Side-chain changes in a minibinder against a YdhG-like protein

The target was a YdhG-like domain-containing protein from Corynebacterium.

Target sequence: MTEGLSAVELQALNQQQRTTDLGTGGGGESVAEQKVREAAECLAAIEALDGPDRQIAELLHKVVQDEAAHLDHKTWNGFPAYARDGKVVVFFQPASKYDSRYGSIGFTEEAFLDDGDFWPTSFAVLAVSDKFEAKLRGLVVKAAG

Starting minibinder sequence: SMSDEAAMRAIQQMYDSFRAAPEGKITREEQRQFLERLLQALEAGDEQRARQIEREFEEFIAQ

Modelled complex:
Amino acid sequence: MTEGLSAVELQALNQQQRTTDLGTGGGGESVAEQKVREAAECLAAIEALDGPDRQIAELLHKVVQDEAAHLDHKTWNGFPAYARDGKVVVFFQPASKYDSRYGSIGFTEEAFLDDGDFWPTSFAVLAVSDKFEAKLRGLVVKAAG
Amino acid sequence: SMSDEAAMRAIQQMYDSFRAAPEGKITREEQRQFLERLLQALEAGDEQRARQIEREFEEFIAQ
């Protein structure tokens, strides 16, 4: 079971994922096919979740569809992720995948969340609520650019 | 056979349709099934089938 990752570790994985997507696609798959396959994998990752994890992942996916339609849907280390130009912007780490008390929604350095000299880049989430949804929508709109 | 541009338009149209679907009208599992069918059509280079899948989805959400 994969332990939770720091923002720095997630950035390193994002760079590795981007390089893999660009440099190792030797299977004859077109860009269009890759996008459809990755989108299907994102949905499968959501489908595999239960309880609060599933509800949070569903909400994130809906918020991205509603507010950030230009982001591609994919997975990152087997969990839902949403990317601009092959670089993950926002992702969800389910509690069950990490044997953790809470799920985590994280934003990478590709998210346009700069606010002076410091700003939050991840959130612990126990359950969906109206307050969480409102906050998430604002963040996704800003992060996606 | 299908051009890259036609394939990318088919994908964008499917995503626009997912976004436009009324809440609760289609599950994530059903969306994935439509995407897998679209993928099979793209792999076959079958533009007519890709367009048919898009039409079937539009009719599905219009019921």

Every structure here was predicted, and every binding outcome was inferred from those models rather than measured.

The first step put tyrosine in place of Arg19, on helix 1 of the binder. The variant was predicted to engage the target far less strongly than its parent, the starting design. Arg19 had lain against Gln65 and Ala69 of the target, where a helix gives way to a loop, and with tyrosine no reliable bound arrangement emerged. A rigid, neutral ring may have been a poor substitute for a flexible, charged side chain. The starting design remained the parent, meaning the best design so far and the basis for the next change.

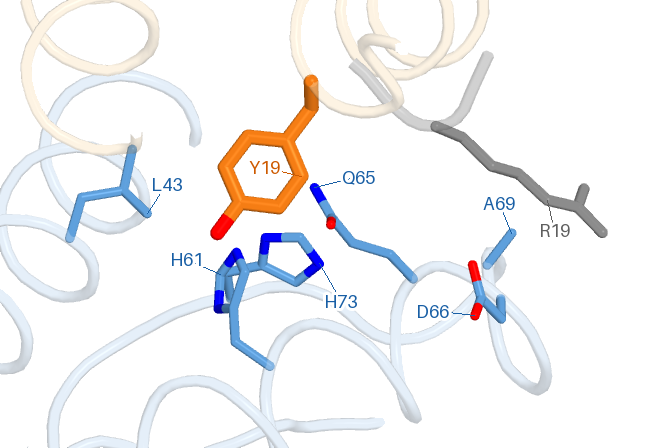
Tyrosine (orange) in place of binder Arg19 (gray), overlaid on the parent's pose, with target residues including Gln65, Asp66 and Ala69 in blue. Throughout, dashed lines are the polar contacts of just the one model drawn; the text counts only contacts that most of the models share.

For arginine in place of Leu42, on binder helix 2, the predicted verdict on binding was strongly unfavorable. The leucine had covered the target's Ala32, and the variant could not be placed with confidence. An alanine methyl group offers nothing to a charge, so this spot probably needed a nonpolar partner. Leu42 stayed.

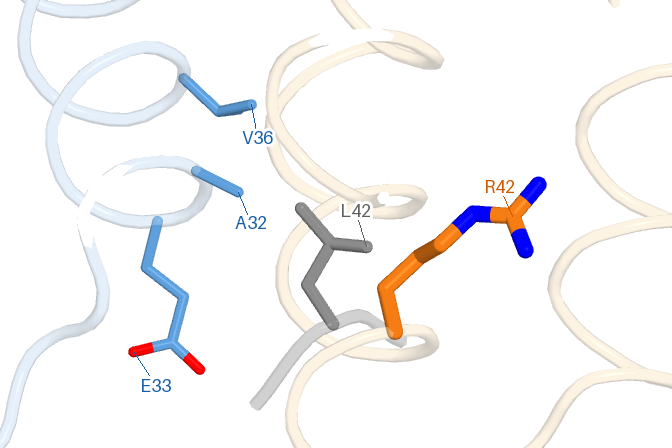
Arginine in place of binder Leu42, overlaid on the parent's pose beside target Ala32, Glu33 and Val36.

With tyrosine in place of Arg32, also on helix 2, modelled binding was greatly diminished. Arg32 had done two jobs, lying along Ala40, Leu43 and Ala44 of the target and forming a salt bridge with its Glu47. Tyrosine could supply nonpolar surface but no positive charge, which may be why the binder no longer found a convincing position. The change was dropped.

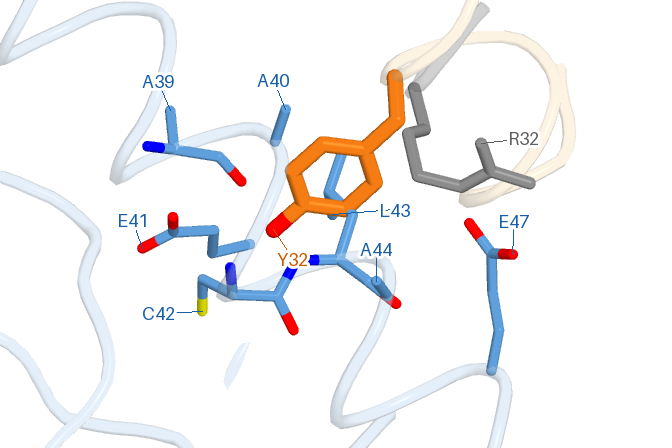
Tyrosine in place of binder Arg32, superposed on the parent's pose near target Ala40, Leu43, Ala44 and Glu47.

Benchmarked against the parent, the variant with leucine in place of Arg19 ranked far lower for predicted binding. The complex was too uncertain to show what became of the contacts with target Gln65 and Ala69. Since an aromatic and an aliphatic replacement had fared alike, the position seemed to need arginine's reach or polarity, and arginine was kept.

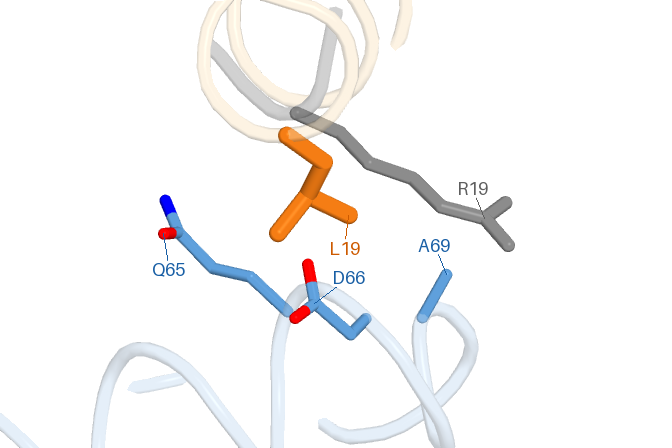
Leucine in place of binder Arg19, overlaid on the parent's pose with target Gln65, Asp66 and Ala69.

Isoleucine in place of Glu36, on helix 2, was predicted to make a much poorer binder than the parent. The glutamate had only grazed the target's Ala40, yet the variant had no dependable docked position, so the contacts did not explain the result. Isoleucine branches at its beta carbon and may have suited the helix less well. Glu36 was retained.

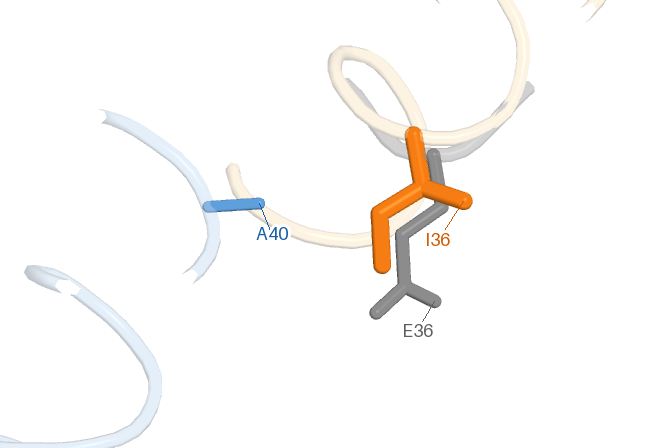
Isoleucine in place of binder Glu36, superposed on the parent's pose next to target Ala40.

The variant with isoleucine in place of Leu35 was predicted to engage the target far more weakly than the parent did. From the middle of helix 2, Leu35 had nestled against Val36, Ala39 and Ala40 of the target. Isoleucine has the same size and similar hydrophobicity, yet it left the binding mode unresolved. That suggested a patch sensitive to side-chain shape, and the leucine stayed.

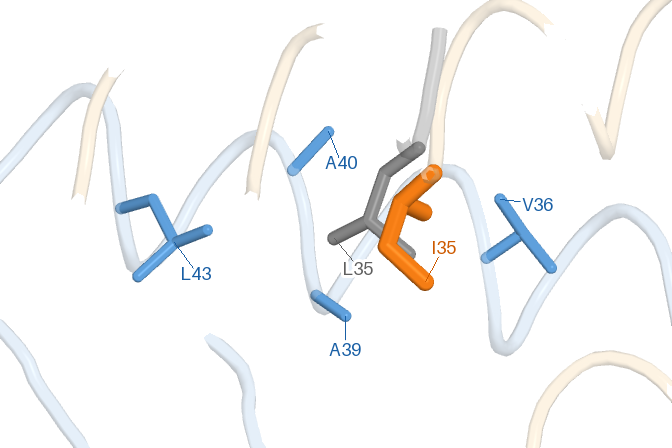
Isoleucine in place of binder Leu35, overlaid on the parent's pose among target Val36, Ala39, Ala40 and Leu43.

For glutamine in place of Met8, on helix 1, the computed verdict was unfavorable. Methionine had rested on the target's Ala32 and Lys35, whereas glutamine merely brushed Val31 and Ala32. The binder's Leu42 also lost its contact with Ala32. A polar amide of similar length apparently could not hold this end of the interface together as well, and it was not carried forward.

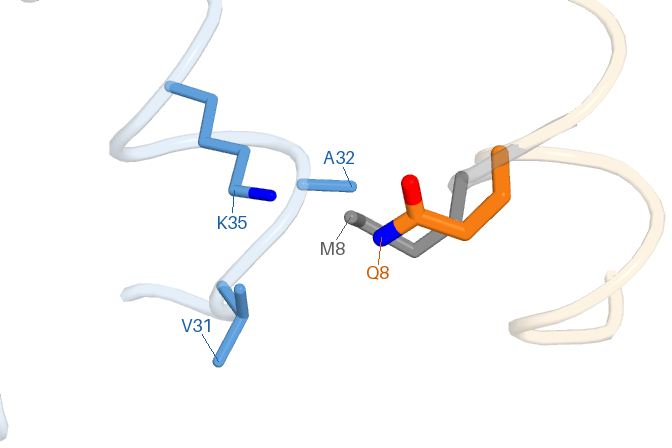
Glutamine in place of binder Met8, with target Val31, Ala32 and Lys35.

With arginine in place of Tyr15, further along helix 1, predicted binding was sharply diminished. The tyrosine had leaned on the target's Ala39, and the arginine variant gave no trustworthy complex. In this parent, the ring's packing seemed to be worth more than anything arginine could offer, so Tyr15 remained.

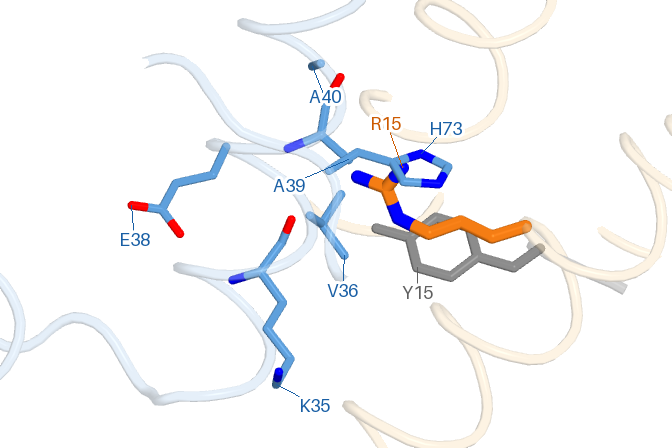
Arginine in place of binder Tyr15, superposed on the parent's pose near target Glu38, Ala39 and His73.

Set against the parent, the variant with arginine in place of Met8 ranked far lower for modelled binding. Where methionine had met target Ala32 and Lys35, there was now no well-defined interface to inspect. A positive charge so near Lys35 would plausibly be repelled, besides being costly to bury against alanine. The parent was unchanged.

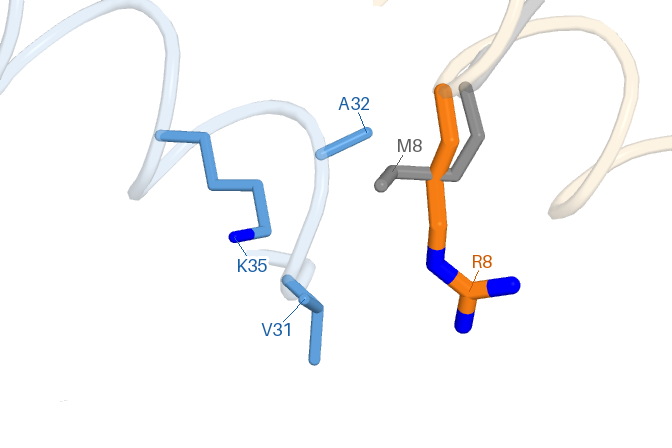
Arginine in place of binder Met8, overlaid on the starting design's pose with target Val31, Ala32 and Lys35.

Leucine in place of Phe57, on helix 3, was predicted to make a far better binder than the parent. Neither side chain made a persistent contact with the target, and the only difference elsewhere was that binder Arg28 came away from target Leu43, so the contacts did not account for the gain. Perhaps the smaller residue let the binder's own helices settle into a more suitable arrangement. This variant became the parent.

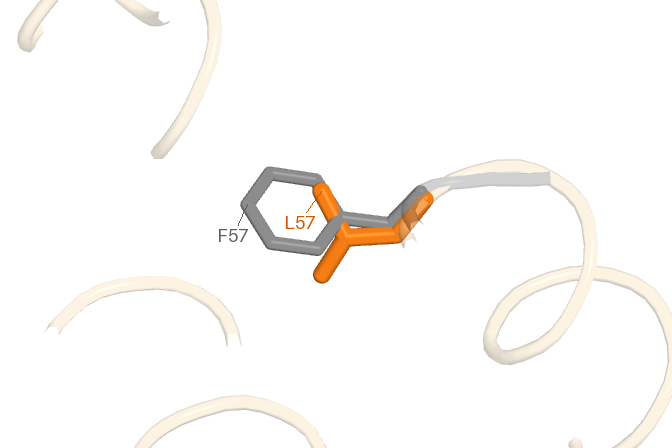
Leucine in place of binder Phe57, with no target residue near enough to be drawn.

Arginine in place of Met8 was then tried with Leu57 present, and the variant was predicted to engage the target far less strongly than the new parent. Met8 had still been sitting against target Ala32 and Lys35, and arginine again left the binder without a credible placement. The difficulty appeared to be local, since the change on helix 3 did not relieve it. Met8 was kept.

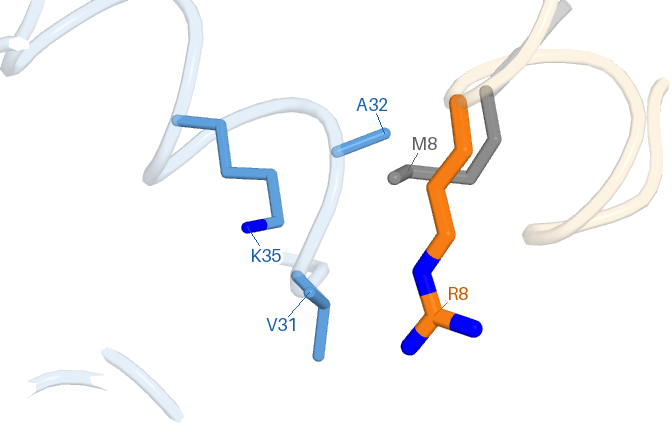
Arginine in place of binder Met8, overlaid on the Leu57 parent's pose with target Val31, Ala32 and Lys35.

For tryptophan in place of Leu38, on helix 2, the predicted verdict was unfavorable. Leucine had scarcely reached the target's Val36, whereas tryptophan pressed against it, and binder Arg28 regained target Leu43. However, binder Leu42 lost target Ala32, and binder Glu43 left target Glu33 and came close to the like-charged Glu29 of the target. The bulky ring probably bought its contact by displacing the end of helix 2, and the change was set aside.

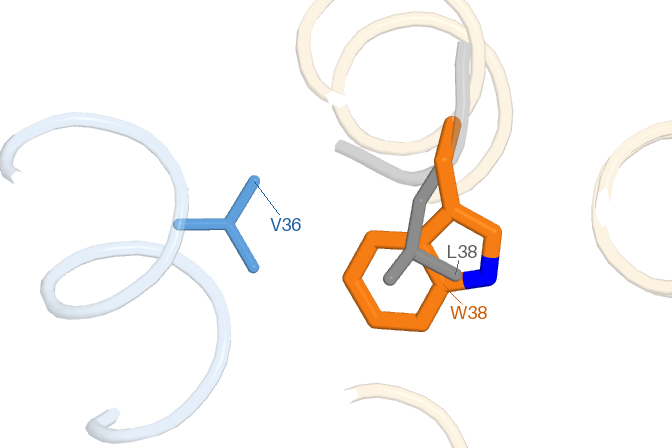
Tryptophan in place of binder Leu38, beside target Val36.

With phenylalanine in place of Leu35, computed binding was greatly diminished. The leucine's fit against target Val36, Ala39 and Ala40 gave way to an ill-defined complex. The ring was probably too large for the space, and together with the isoleucine result this suggested that hydrophobicity alone was not enough here. Leu35 was again retained.

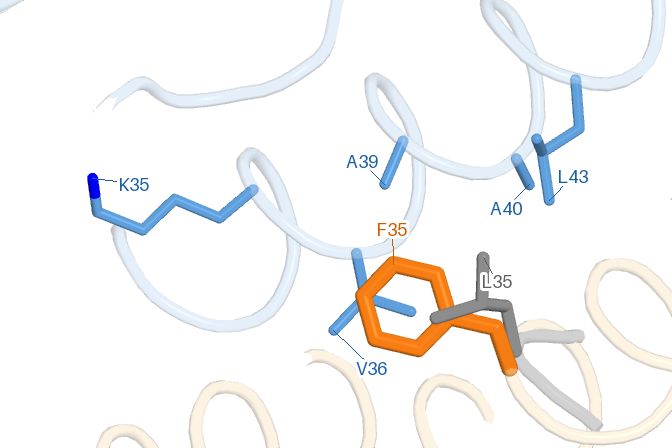
Phenylalanine in place of binder Leu35, superposed on the parent's pose near target Val36, Ala39 and Ala40.

Benchmarked against the parent, the variant with phenylalanine in place of Ile11, on helix 1, ranked higher for predicted binding. Isoleucine had touched Ala32 and Val36 of the target, while the ring lay further along that helix, over Lys35, Val36 and Ala39. Binder Tyr15 now packed against and hydrogen-bonded to target His73, and binder Arg19 gained a hydrogen bond to the backbone of target Gln65, although binder Glu43 lost target Glu33. The broad ring likely suited this shallow nonpolar surface and seated helix 1 better. Phe11 joined Leu57 in the parent.

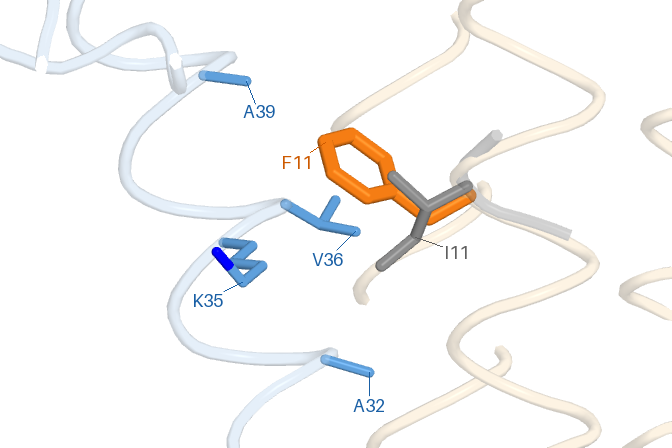
Phenylalanine in place of binder Ile11, with target Ala32, Lys35, Val36 and Ala39.

Against this parent, arginine in place of Tyr15 was predicted to give a better binder. Tyrosine had contacted the target's Ala39 and His73. Arginine gave up Ala39 but kept the packing and hydrogen bond with His73, and it added a salt bridge to target Asp72 and hydrogen bonds to the backbone of target Ala69 and Leu71. A guanidinium group is well matched to a carboxylate and exposed carbonyl oxygens.

The same change had ranked far worse in the starting design, so its value depended on the rest of the binder. Phe11 may have brought position 15 within reach of these partners, though a contribution from Leu57 could not be separated out. Arg15 was carried forward.

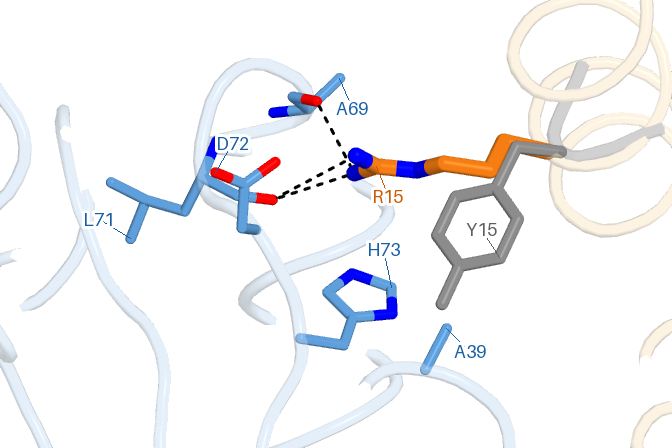
Arginine in place of binder Tyr15, with target Ala39, Ala69, Leu71, Asp72 and His73.

The variant with aspartate in place of Glu23, in the loop after helix 1, was predicted to engage the target about as strongly as the parent did. Glutamate had made only glancing contact with the target's Lys62, whereas aspartate formed a salt bridge with it. At the rim of an interface, such a pair may barely repay the cost of shedding water and ordering the side chains. The parent kept Glu23.

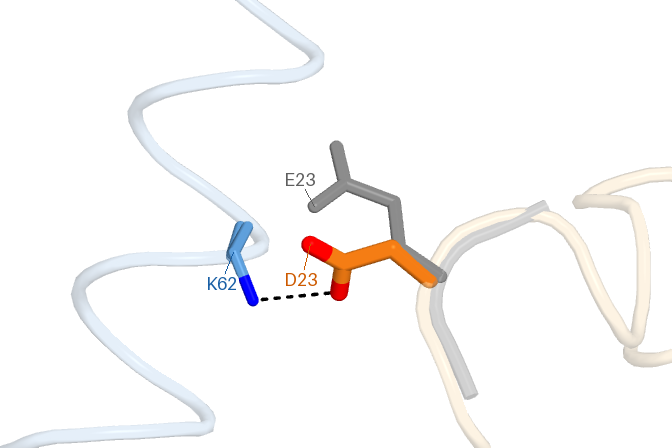
Aspartate in place of binder Glu23, beside target Lys62.

For glutamine in place of Phe11, the modelled verdict was strongly unfavorable. Without the ring spanning target Lys35, Val36 and Ala39, the binder could not be docked reliably. A polar amide was presumably poor cover for that surface, and its loss of packing may also have unsettled the hydrogen bonds further along helix 1. Phe11 stayed.

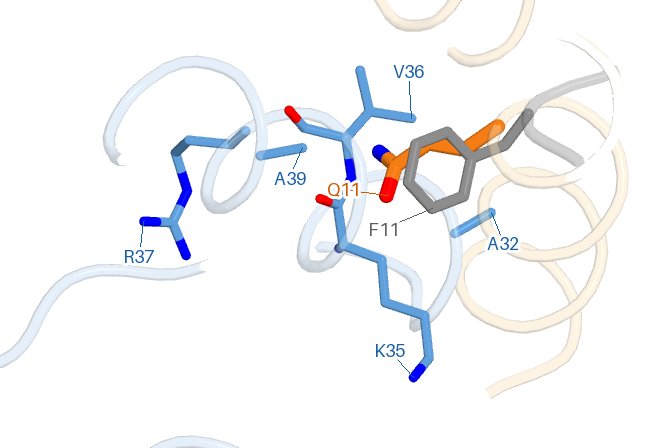
Glutamine in place of binder Phe11, overlaid on the parent's pose near target Lys35, Val36 and Ala39.

The best design of the series carried leucine in place of Phe57, phenylalanine in place of Ile11 and arginine in place of Tyr15. It ranked far above the start for predicted binding, and its interface was modelled with confidence.

Final minibinder sequence: SMSDEAAMRAFQQMRDSFRAAPEGKITREEQRQFLERLLQALEAGDEQRARQIERELEEFIAQ

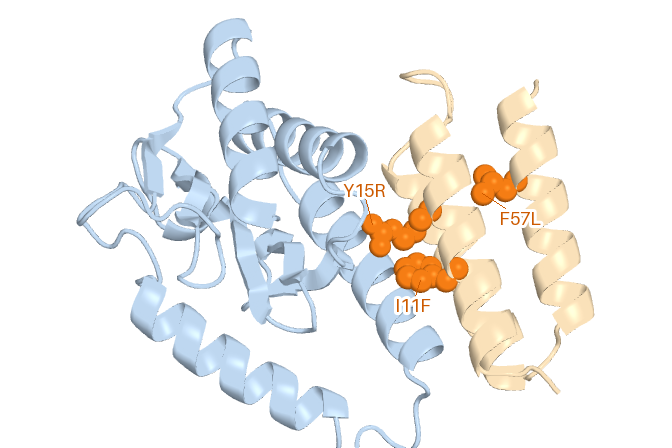
The whole final complex, with the target in pale blue, the binder in pale orange and the binder's Phe11, Arg15 and Leu57 side chains as orange spheres.

Taken together, the predictions favored a binder that covered the target helix from Ala32 to Ala40 with well-fitted nonpolar side chains. On the binder, that meant methionine at 8, phenylalanine at 11 and leucines at 35 and 42, alongside Leu39, which was never varied. Around this patch they favored arginines, which combine a long stem for packing with a charged tip. Binder Arg32 paired with target Glu47, and Arg19 reached the backbone of target Gln65 and Asp66. Arg15 engaged target Asp72, His73 and the nearby backbone, but was favored only in the design that already held Phe11 and Leu57. Binder Arg28 paired with target Glu58, though its importance went untested. Away from the interface, leucine was strongly preferred to phenylalanine at binder position 57.

The predictions argued against polar or charged replacements at binder positions 8, 11 and 42, against beta-branching or a ring at 35, and against isoleucine at 36 or tryptophan at 38. They also disfavored trading Arg19 or Arg32 for the neutral side chains tried, and gave no clear reward for an extra salt bridge from the binder's loop at position 23.